Mutational analysis of a nanobody designed against a helix-turn-helix transcriptional regulator

The target was a helix-turn-helix transcriptional regulator from Eubacteriales: MQINKLKARMIEQGYTQRRLADSMGITVQTLNSKINGRSVFSLNEAISISKILDIKNPEEIFFTSTSQKCNDMS

The starting binder was a nanobody, numbered sequentially along its chain: QVQLVESGGGSVQPGGSLRLSCVVSGYTSSVDALGWFRQVPGKGLEWVSGIVWSDSSAYYADSVKGRFTISQDNAKNTVYLQMNSLKPEDTAMYYCAALGKGYDDYDDEMYWGKGTQVTVSS

In silico complex, binder last:
Amino acid sequence: MQINKLKARMIEQGYTQRRLADSMGITVQTLNSKINGRSVFSLNEAISISKILDIKNPEEIFFTSTSQKCNDMS
Amino acid sequence: QVQLVESGGGSVQPGGSLRLSCVVSGYTSSVDALGWFRQVPGKGLEWVSGIVWSDSSAYYADSVKGRFTISQDNAKNTVYLQMNSLKPEDTAMYYCAALGKGYDDYDDEMYWGKGTQVTVSS
């Protein structure tokens, strides 16, 4: 997961973590844990974020090879 | 709170260069990312460039790729925008913005500077 690309899209679109969490229907504490790598985004959460932030190529953010989660992808 | 102060604006001829600075002060640990936006009077705000605070990853609008470079100096809490090959279309008020983390306190919005004018004309 390329978290810095997600953060860059958030500033481009004017979304704080709180605003994004509200749009996703989760707590900001839950979102912060996932953004900081303490827990993992589900596929459904990646789809939800991509719709909220209008991300055209979500695979470049959520489904890339990183030290944490590259093996979770098919 | 986070405060942003831009500087480095001015007038240059087409093809010229300017370097904008944005000094970040206050509760800087709450900042996730910074960006530059610009506005021509009577038009909407346009995103120009962004940088992620934690690792200096830089991102650009297509209109400025290859001409502008965003960078940061964490020791000085400063973000720079090096603008090269300037065109008359780059004439605008340039604003620095900071995106707060938003999970603490009431600061869940973007913070904005007052802007610095860039004018590109012969």
């Amino acid at each position: 997961m390329q978290i810095n690309k997600l953060k860059a899209r958030m500033i481009e679109q004017g979304y704080t973590q709180r605003r994004l969490a509200d749009s996703m229907g989760i707590t900001v504490q839950t979102l912060n844990s996932k953004i900081n790598g303490r827990s993992v985004f589900s596929l459904n959460e990646a789809i939800s974020i991509s719709k909220i932030l209008d991300i055209k190529n979500p695979e470049e953010i959520f489904f890339t090879s990183t030290s944490q989660k590259c093996n979770d992808m098919s | 709170q986070v405060q942003l102060v831009e500087s480095g604006g001015g007038s240059v001829q087409p093809g010229g260069s300017l370097r904008l600075s944005c000094v970040v002060s206050g509760y800087t640990s709450s900042v996730d990312a910074l960006g530059w936006f610009r506005q021509v009077p009577g038009k909407g705000l346009e995103w120009v460039s962004g940088i992620v605070w934690s690792d200096s990853s830089a991102y650009y609008a297509d209109s400025v790729k290859g001409r502008f470079t965003i960078s940061q100096d964490n020791a000085k809490n400063t973000v720079y925008l090096q603008m090269n090959s300037l065109k008359p279309e780059d004439t605008a008020m340039y604003y620095c913005a900071a995106l707060g983390k938003g999970y603490d306190d009431y600061d869940d919005e973007m913070y904005w500077g007052k802007g610095t004018q860039v004018t590109v004309s012969s």

All structures and outcomes described here are unverified computational predictions, not measurements.

The first variant, Y103V, replaced a CDR3 tyrosine that had no assignable contacts, because the starting binder could not be placed reliably on the target. In the modelled complex, the mutation was affinity-neutral. The binding mode remained undefined with the smaller valine, and the starting design was retained.

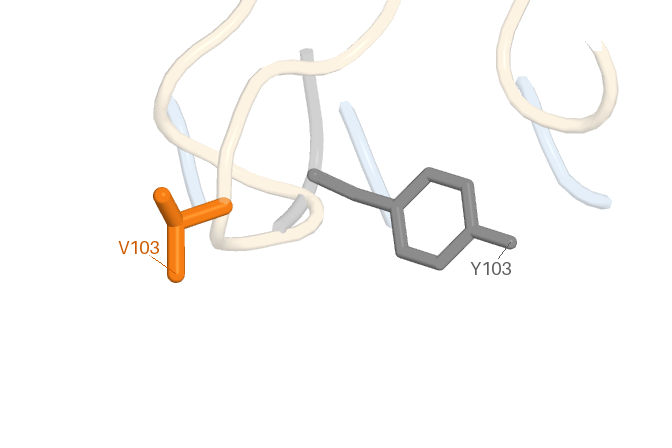
Y103V, with the old binder laid onto the new pose and no target residue near enough to draw; close-ups show old side chains in gray, new ones in orange and target residues in blue. Each close-up shows one of several predicted models, with close polar atoms joined by dashes; the text follows the consensus of the predictions, so the two can differ.

K101F/D108Q replaced two charged CDR3 residues, likewise without defined contacts. According to the model, the pair probably raised affinity for the target. A defined complex emerged in which Phe101 packed on target Gln17, while Gln108 lay against target Thr16 and hydrogen-bonded to the Gln17 backbone. Neutral side chains may have been easier to bury here, although this variant could not separate the two contributions. It became the best design so far.

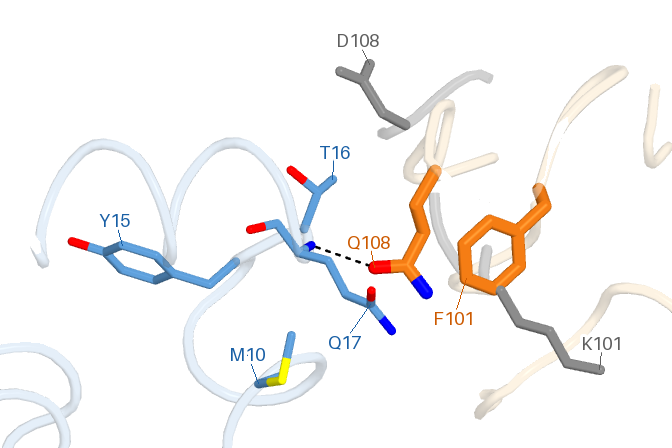
K101F/D108Q beside target Met10, Tyr15, Thr16 and Gln17, with the old binder laid onto the new pose.

F101K restored lysine in place of the ring that contacted target Gln17, leaving the binder's Gln108 intact. The reversion greatly weakened predicted affinity. The model no longer settled on a complex, indicating that Gln108 alone was insufficient and that the gain depended on Phe101. The phenylalanine was kept.

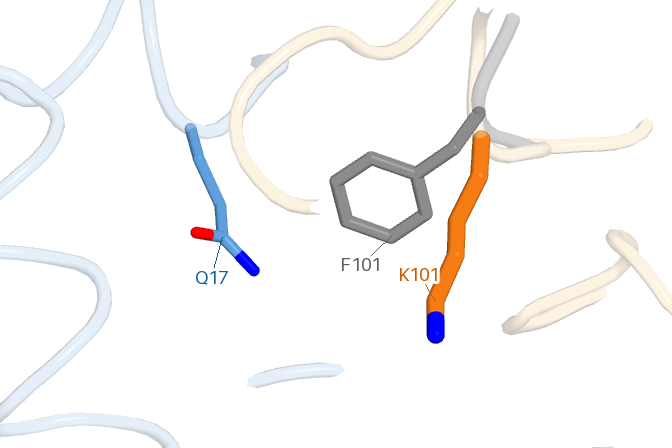
F101K beside target Gln17.

V52L/Y59N altered two CDR2 residues facing one target helix, where Val52 touched Asn4, Lys7 and Ala8, and Tyr59 touched Lys5 and Ala8. Following these mutations, the target was predicted to be bound far worse than by the best design so far. No reliable placement was found. Leucine may have crowded the helix, or asparagine may have failed to replace the ring's broad surface. Neither was adopted.

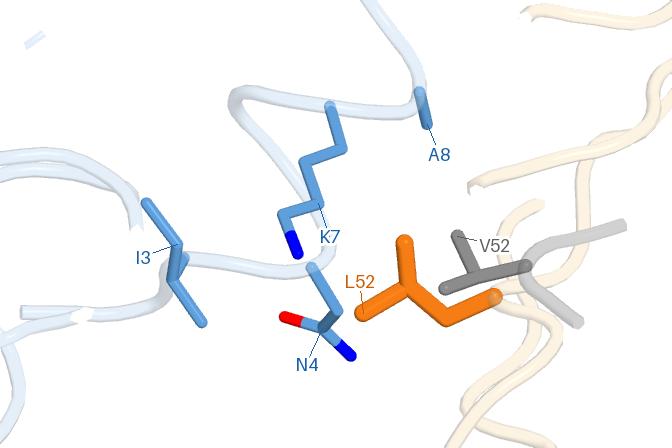
V52L beside target Ile3, Asn4, Lys7 and Ala8.

S54G/Y59R changed the binder's Ser54, which grazed target Asn4, together with Tyr59, which rested on target Lys5 and Ala8. The modelled variant held the target more loosely than the best design so far. Its position on the target was uncertain. Loss of the tyrosine's packing was a plausible cause, but glycine could also have made CDR2 more flexible. Both mutations were discarded.

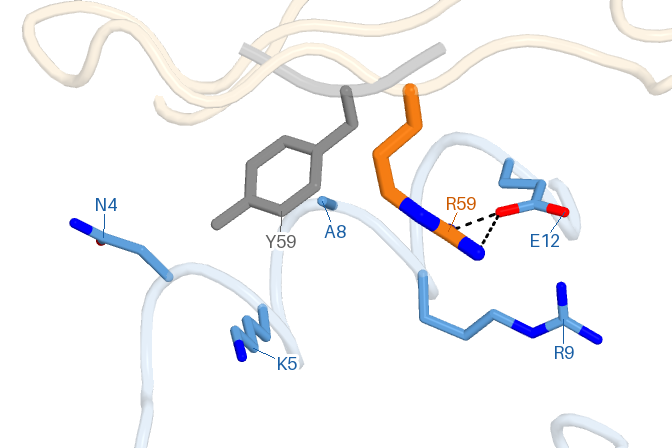
Y59R beside target Asn4, Lys5, Ala8, Arg9 and Glu12.

D105Y put an aromatic ring in place of a CDR3 aspartate that made only marginal contact with target Asn32. Given this mutation, the binder was expected to bind worse. Tyr105 found no persistent partner, although the binder's Gln108 gained packing on target Gln17. The contacts did not explain the decline, and Asp105 was retained.

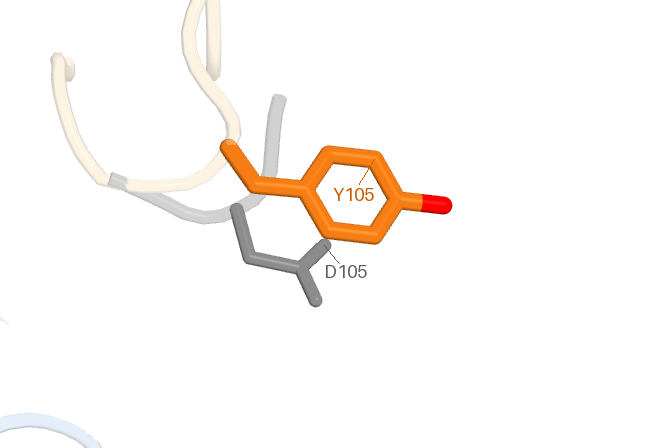
D105Y, with no target residue near enough to draw.

G35L/V52A enlarged a CDR1 glycine at the edge of target Ile11 and shortened the CDR2 valine that contacted target Asn4, Lys7 and Ala8. In the predicted complex, the combination was strongly affinity-reducing. The binder lost its defined orientation. Leucine may have intruded on the space for target Ile11, and alanine may have left a gap against the helix, but the effects were not isolated. The variant was dropped.

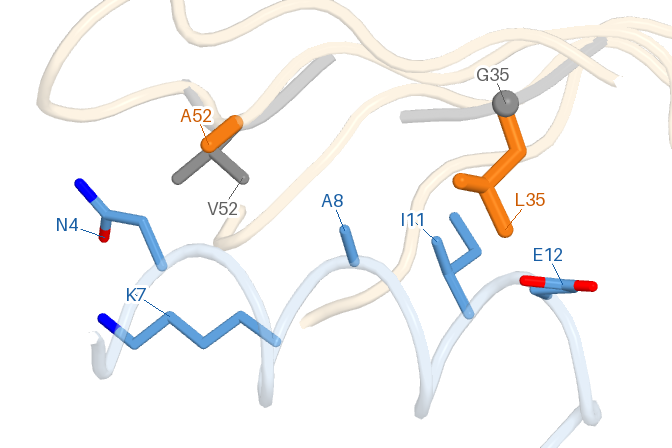
G35L/V52A beside target Asn4, Lys7, Ala8, Ile11 and Glu12, with the variant laid onto the earlier design's pose.

Y59P changed only the CDR2 tyrosine covering target Lys5 and Ala8. The model indicated that it probably lowered affinity by a large margin. No dependable complex was obtained. Every variant lacking Tyr59 had fared badly, consistent with a need for its flat packing surface, although proline could also have distorted the backbone. Tyr59 stayed.

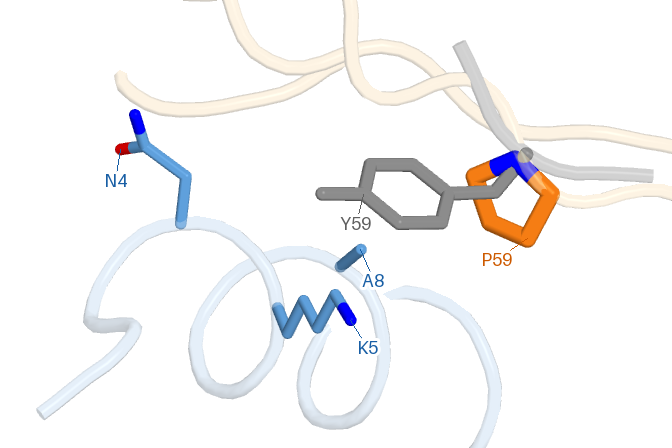
Y59P beside target Asn4, Lys5 and Ala8.

F101R exchanged the CDR3 ring next to target Gln17 for arginine. This mutation sharply weakened computed affinity. As with lysine, the binder could not be placed with confidence, suggesting that a flexible, charged side chain was a poor substitute for a rigid, nonpolar one here. It was not carried forward.

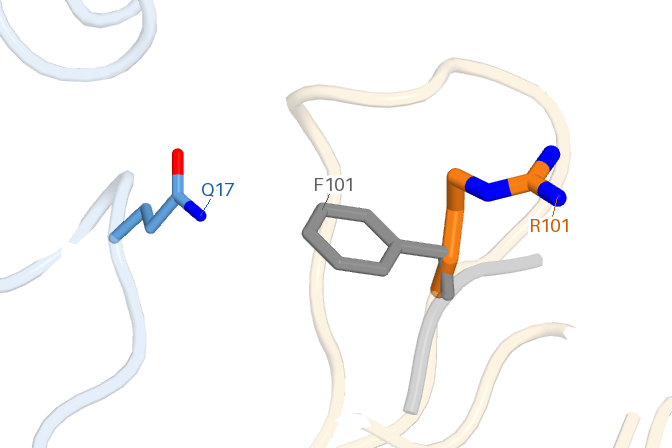
F101R beside target Gln17.

W53R replaced a CDR2 tryptophan that had no consistent contact with the target. Following the mutation, the target was predicted to be bound better than by the best design so far. Arg53 made no lasting contact either, but the surrounding interface shifted. The binder's Asp55 gained packing on target Asn4, and Phe101 gained packing on target Lys7 and Met10. Meanwhile, Val52 lost contact with target Lys7, and Gln108 lost its Thr16 packing and its hydrogen bond to Gln17. The benefit therefore appeared indirect, perhaps arising from better seating of Phe101. This variant became the best design so far.

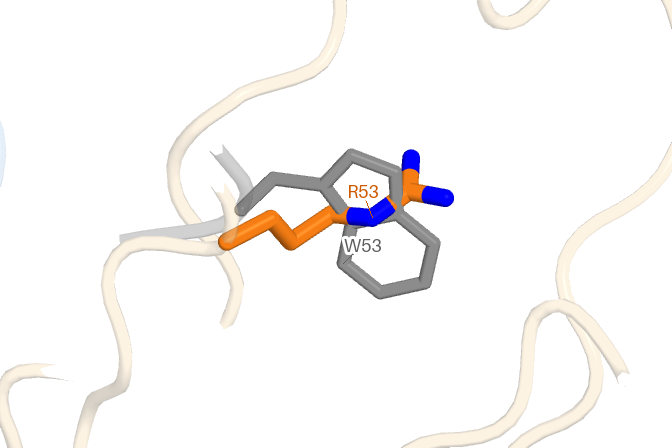
W53R, with no target residue near enough to draw.

F101E introduced a carboxylate where the binder's phenylalanine now packed on target Lys7, Met10, Gln17 and Ile35, with its backbone hydrogen-bonded to target Asn32 and Asn36. The variant was predicted to hold the target far more loosely than the best design so far. Glu101 formed a salt bridge with target Lys7 but kept none of the earlier interactions. The binder's Tyr103 also lost packing on target Asn32, while Gln108 picked up target Arg18. An ion pair apparently could not compensate for vacating a partly hydrophobic pocket, and the mutation was rejected.

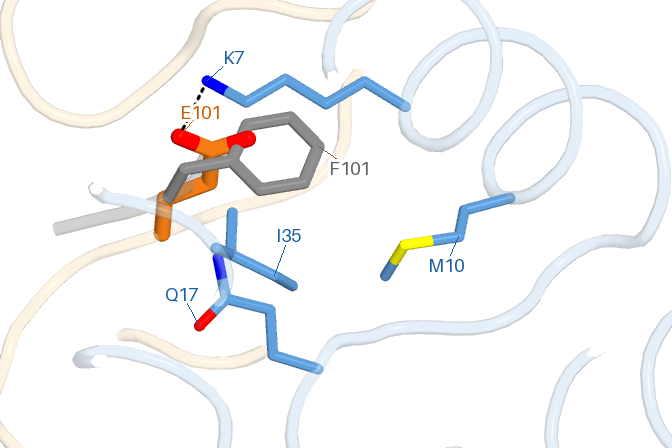
F101E beside target Lys7, Met10, Gln17 and Ile35.

Q108V replaced the CDR3 glutamine, which by then only brushed target Thr16. With this mutation, the binder was expected to bind about as well as before. Valine made similarly slight contact with Thr16, suggesting that neither side chain contributed much in this arrangement. Gln108 was retained.

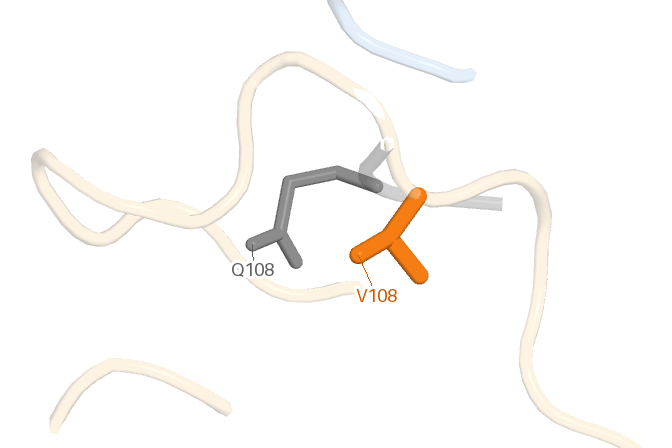
Q108V, with no target residue near enough to draw.

A33I enlarged a CDR1 alanine that sat against target Lys7 and Ile11. For the modelled complex, this was an affinity-reducing change. Ile33 kept both contacts and added target Ala8, but the binder's Val52 lost its own contact with Ala8, and Asp32 lost both its packing and its salt bridge with target Lys7. The branched side chain probably displaced its neighbours from the helix, so alanine was kept.

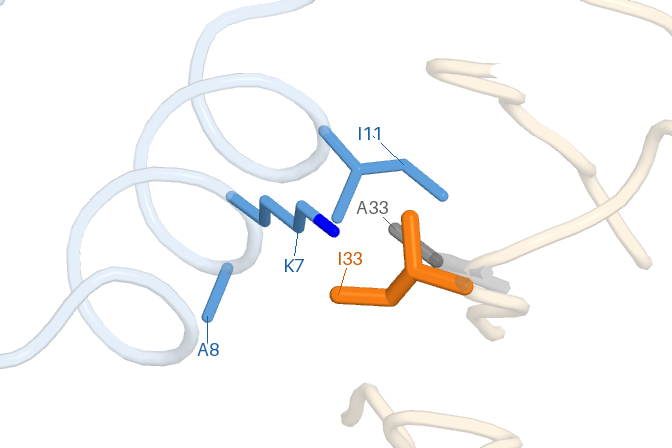
A33I beside target Lys7, Ala8 and Ile11.

D55V removed a CDR2 carboxylate that both packed on and hydrogen-bonded to target Asn4. By the model's estimate, it probably left affinity about unchanged. Val55 preserved the packing without the hydrogen bond, and the binder's Val52 regained contact with target Lys7. The bond may have been worth little, or the added packing may have offset its loss. Asp55 remained in the design.

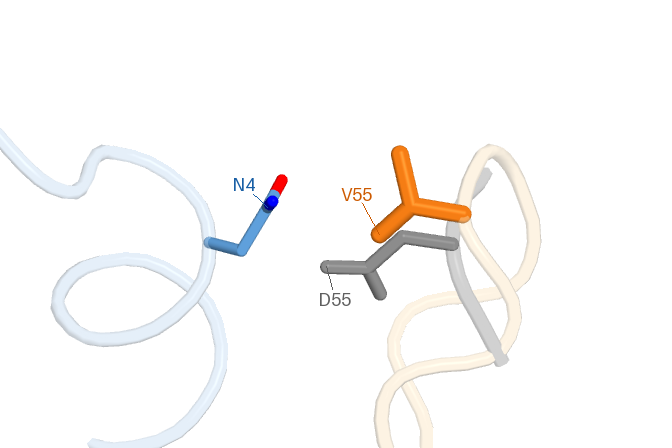
D55V beside target Asn4.

F101M substituted methionine for the CDR3 ring lodged among target Lys7, Met10, Gln17 and Ile35. Predicted affinity weakened greatly. The complex again became ill-defined, even though the replacement was nonpolar. Taken with the lysine, arginine and glutamate results, this suggested that the pocket required the shape and rigidity of the ring as well as hydrophobicity. Phe101 was retained.

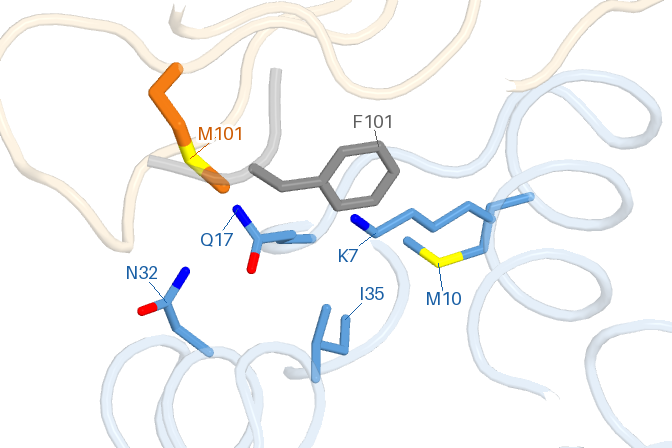
F101M beside target Lys7, Met10, Gln17, Asn32 and Ile35, with the variant laid onto the earlier design's pose.

L99I moved the branch point of a CDR3 side chain that touched Met10 and Ile11 on the target helix and Tyr15 and Thr16 in the following loop. After this mutation, the target was predicted to be bound better than by the best design so far. Ile99 contacted only Met10 and Ile11. Elsewhere, the binder's Gly102 gained a backbone hydrogen bond to target Gln17, Val52 regained target Lys7, and Gln108 packed on target Arg18. The binder's Tyr106 lost contact with target Val28 and Gln29, and Met110 lost target Ile11. Branching nearer the backbone may have settled CDR3 into a conformation better suited to hydrogen bonding. The mutation was adopted.

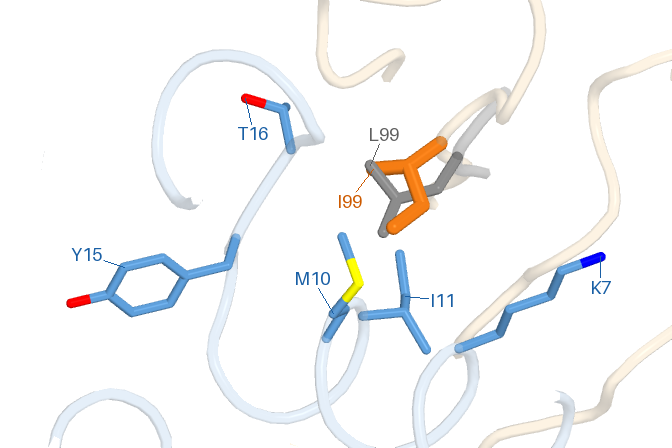
L99I beside target Lys7, Met10, Ile11, Tyr15 and Thr16.

The best design overall thus carried W53R/L99I/K101F/D108Q. It had a confidently modelled interface and was predicted to bind far better than the starting nanobody.

Its sequence was: QVQLVESGGGSVQPGGSLRLSCVVSGYTSSVDALGWFRQVPGKGLEWVSGIVRSDSSAYYADSVKGRFTISQDNAKNTVYLQMNSLKPEDTAMYYCAAIGFGYDDYDQEMYWGKGTQVTVSS

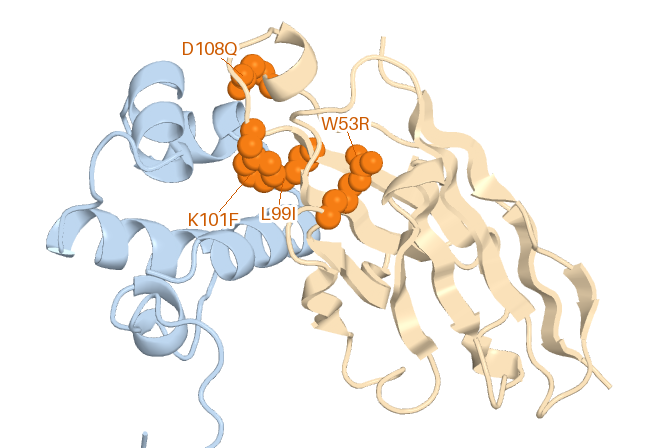
The final complex, with the target in pale blue, the binder in pale orange and side chains that differ from the start as orange spheres.

The predictions favored, most clearly, a binder with phenylalanine at position 101, filling the pocket formed by target Lys7, Met10, Gln17 and Ile35. Around it, the backbone of binder residues 100 to 102 hydrogen-bonded to target Gln17, Asn32 and Asn36. Isoleucine was preferred to leucine at position 99, against target Met10 and Ile11, and arginine to tryptophan at position 53, apparently for indirect reasons.

Along the target helix from Asn4 to Glu12, the model favored a close fit: a small Ala33 against Ile11, an acidic Asp32 paired with Lys7, and an aromatic Tyr59 over Lys5 and Ala8. The binder's Val52 also packed on this helix, although it was only mutated alongside other residues. Framework Phe37 and Trp47 covered target Ile11 and Glu12, respectively, but were not varied. Positions 55 and 108 tolerated valine. The changes to avoid, according to the predictions, were charged or flexible side chains at 101, added bulk at 33, tyrosine at 105, loss of Tyr59, and the combination of leucine at 35 with alanine at 52.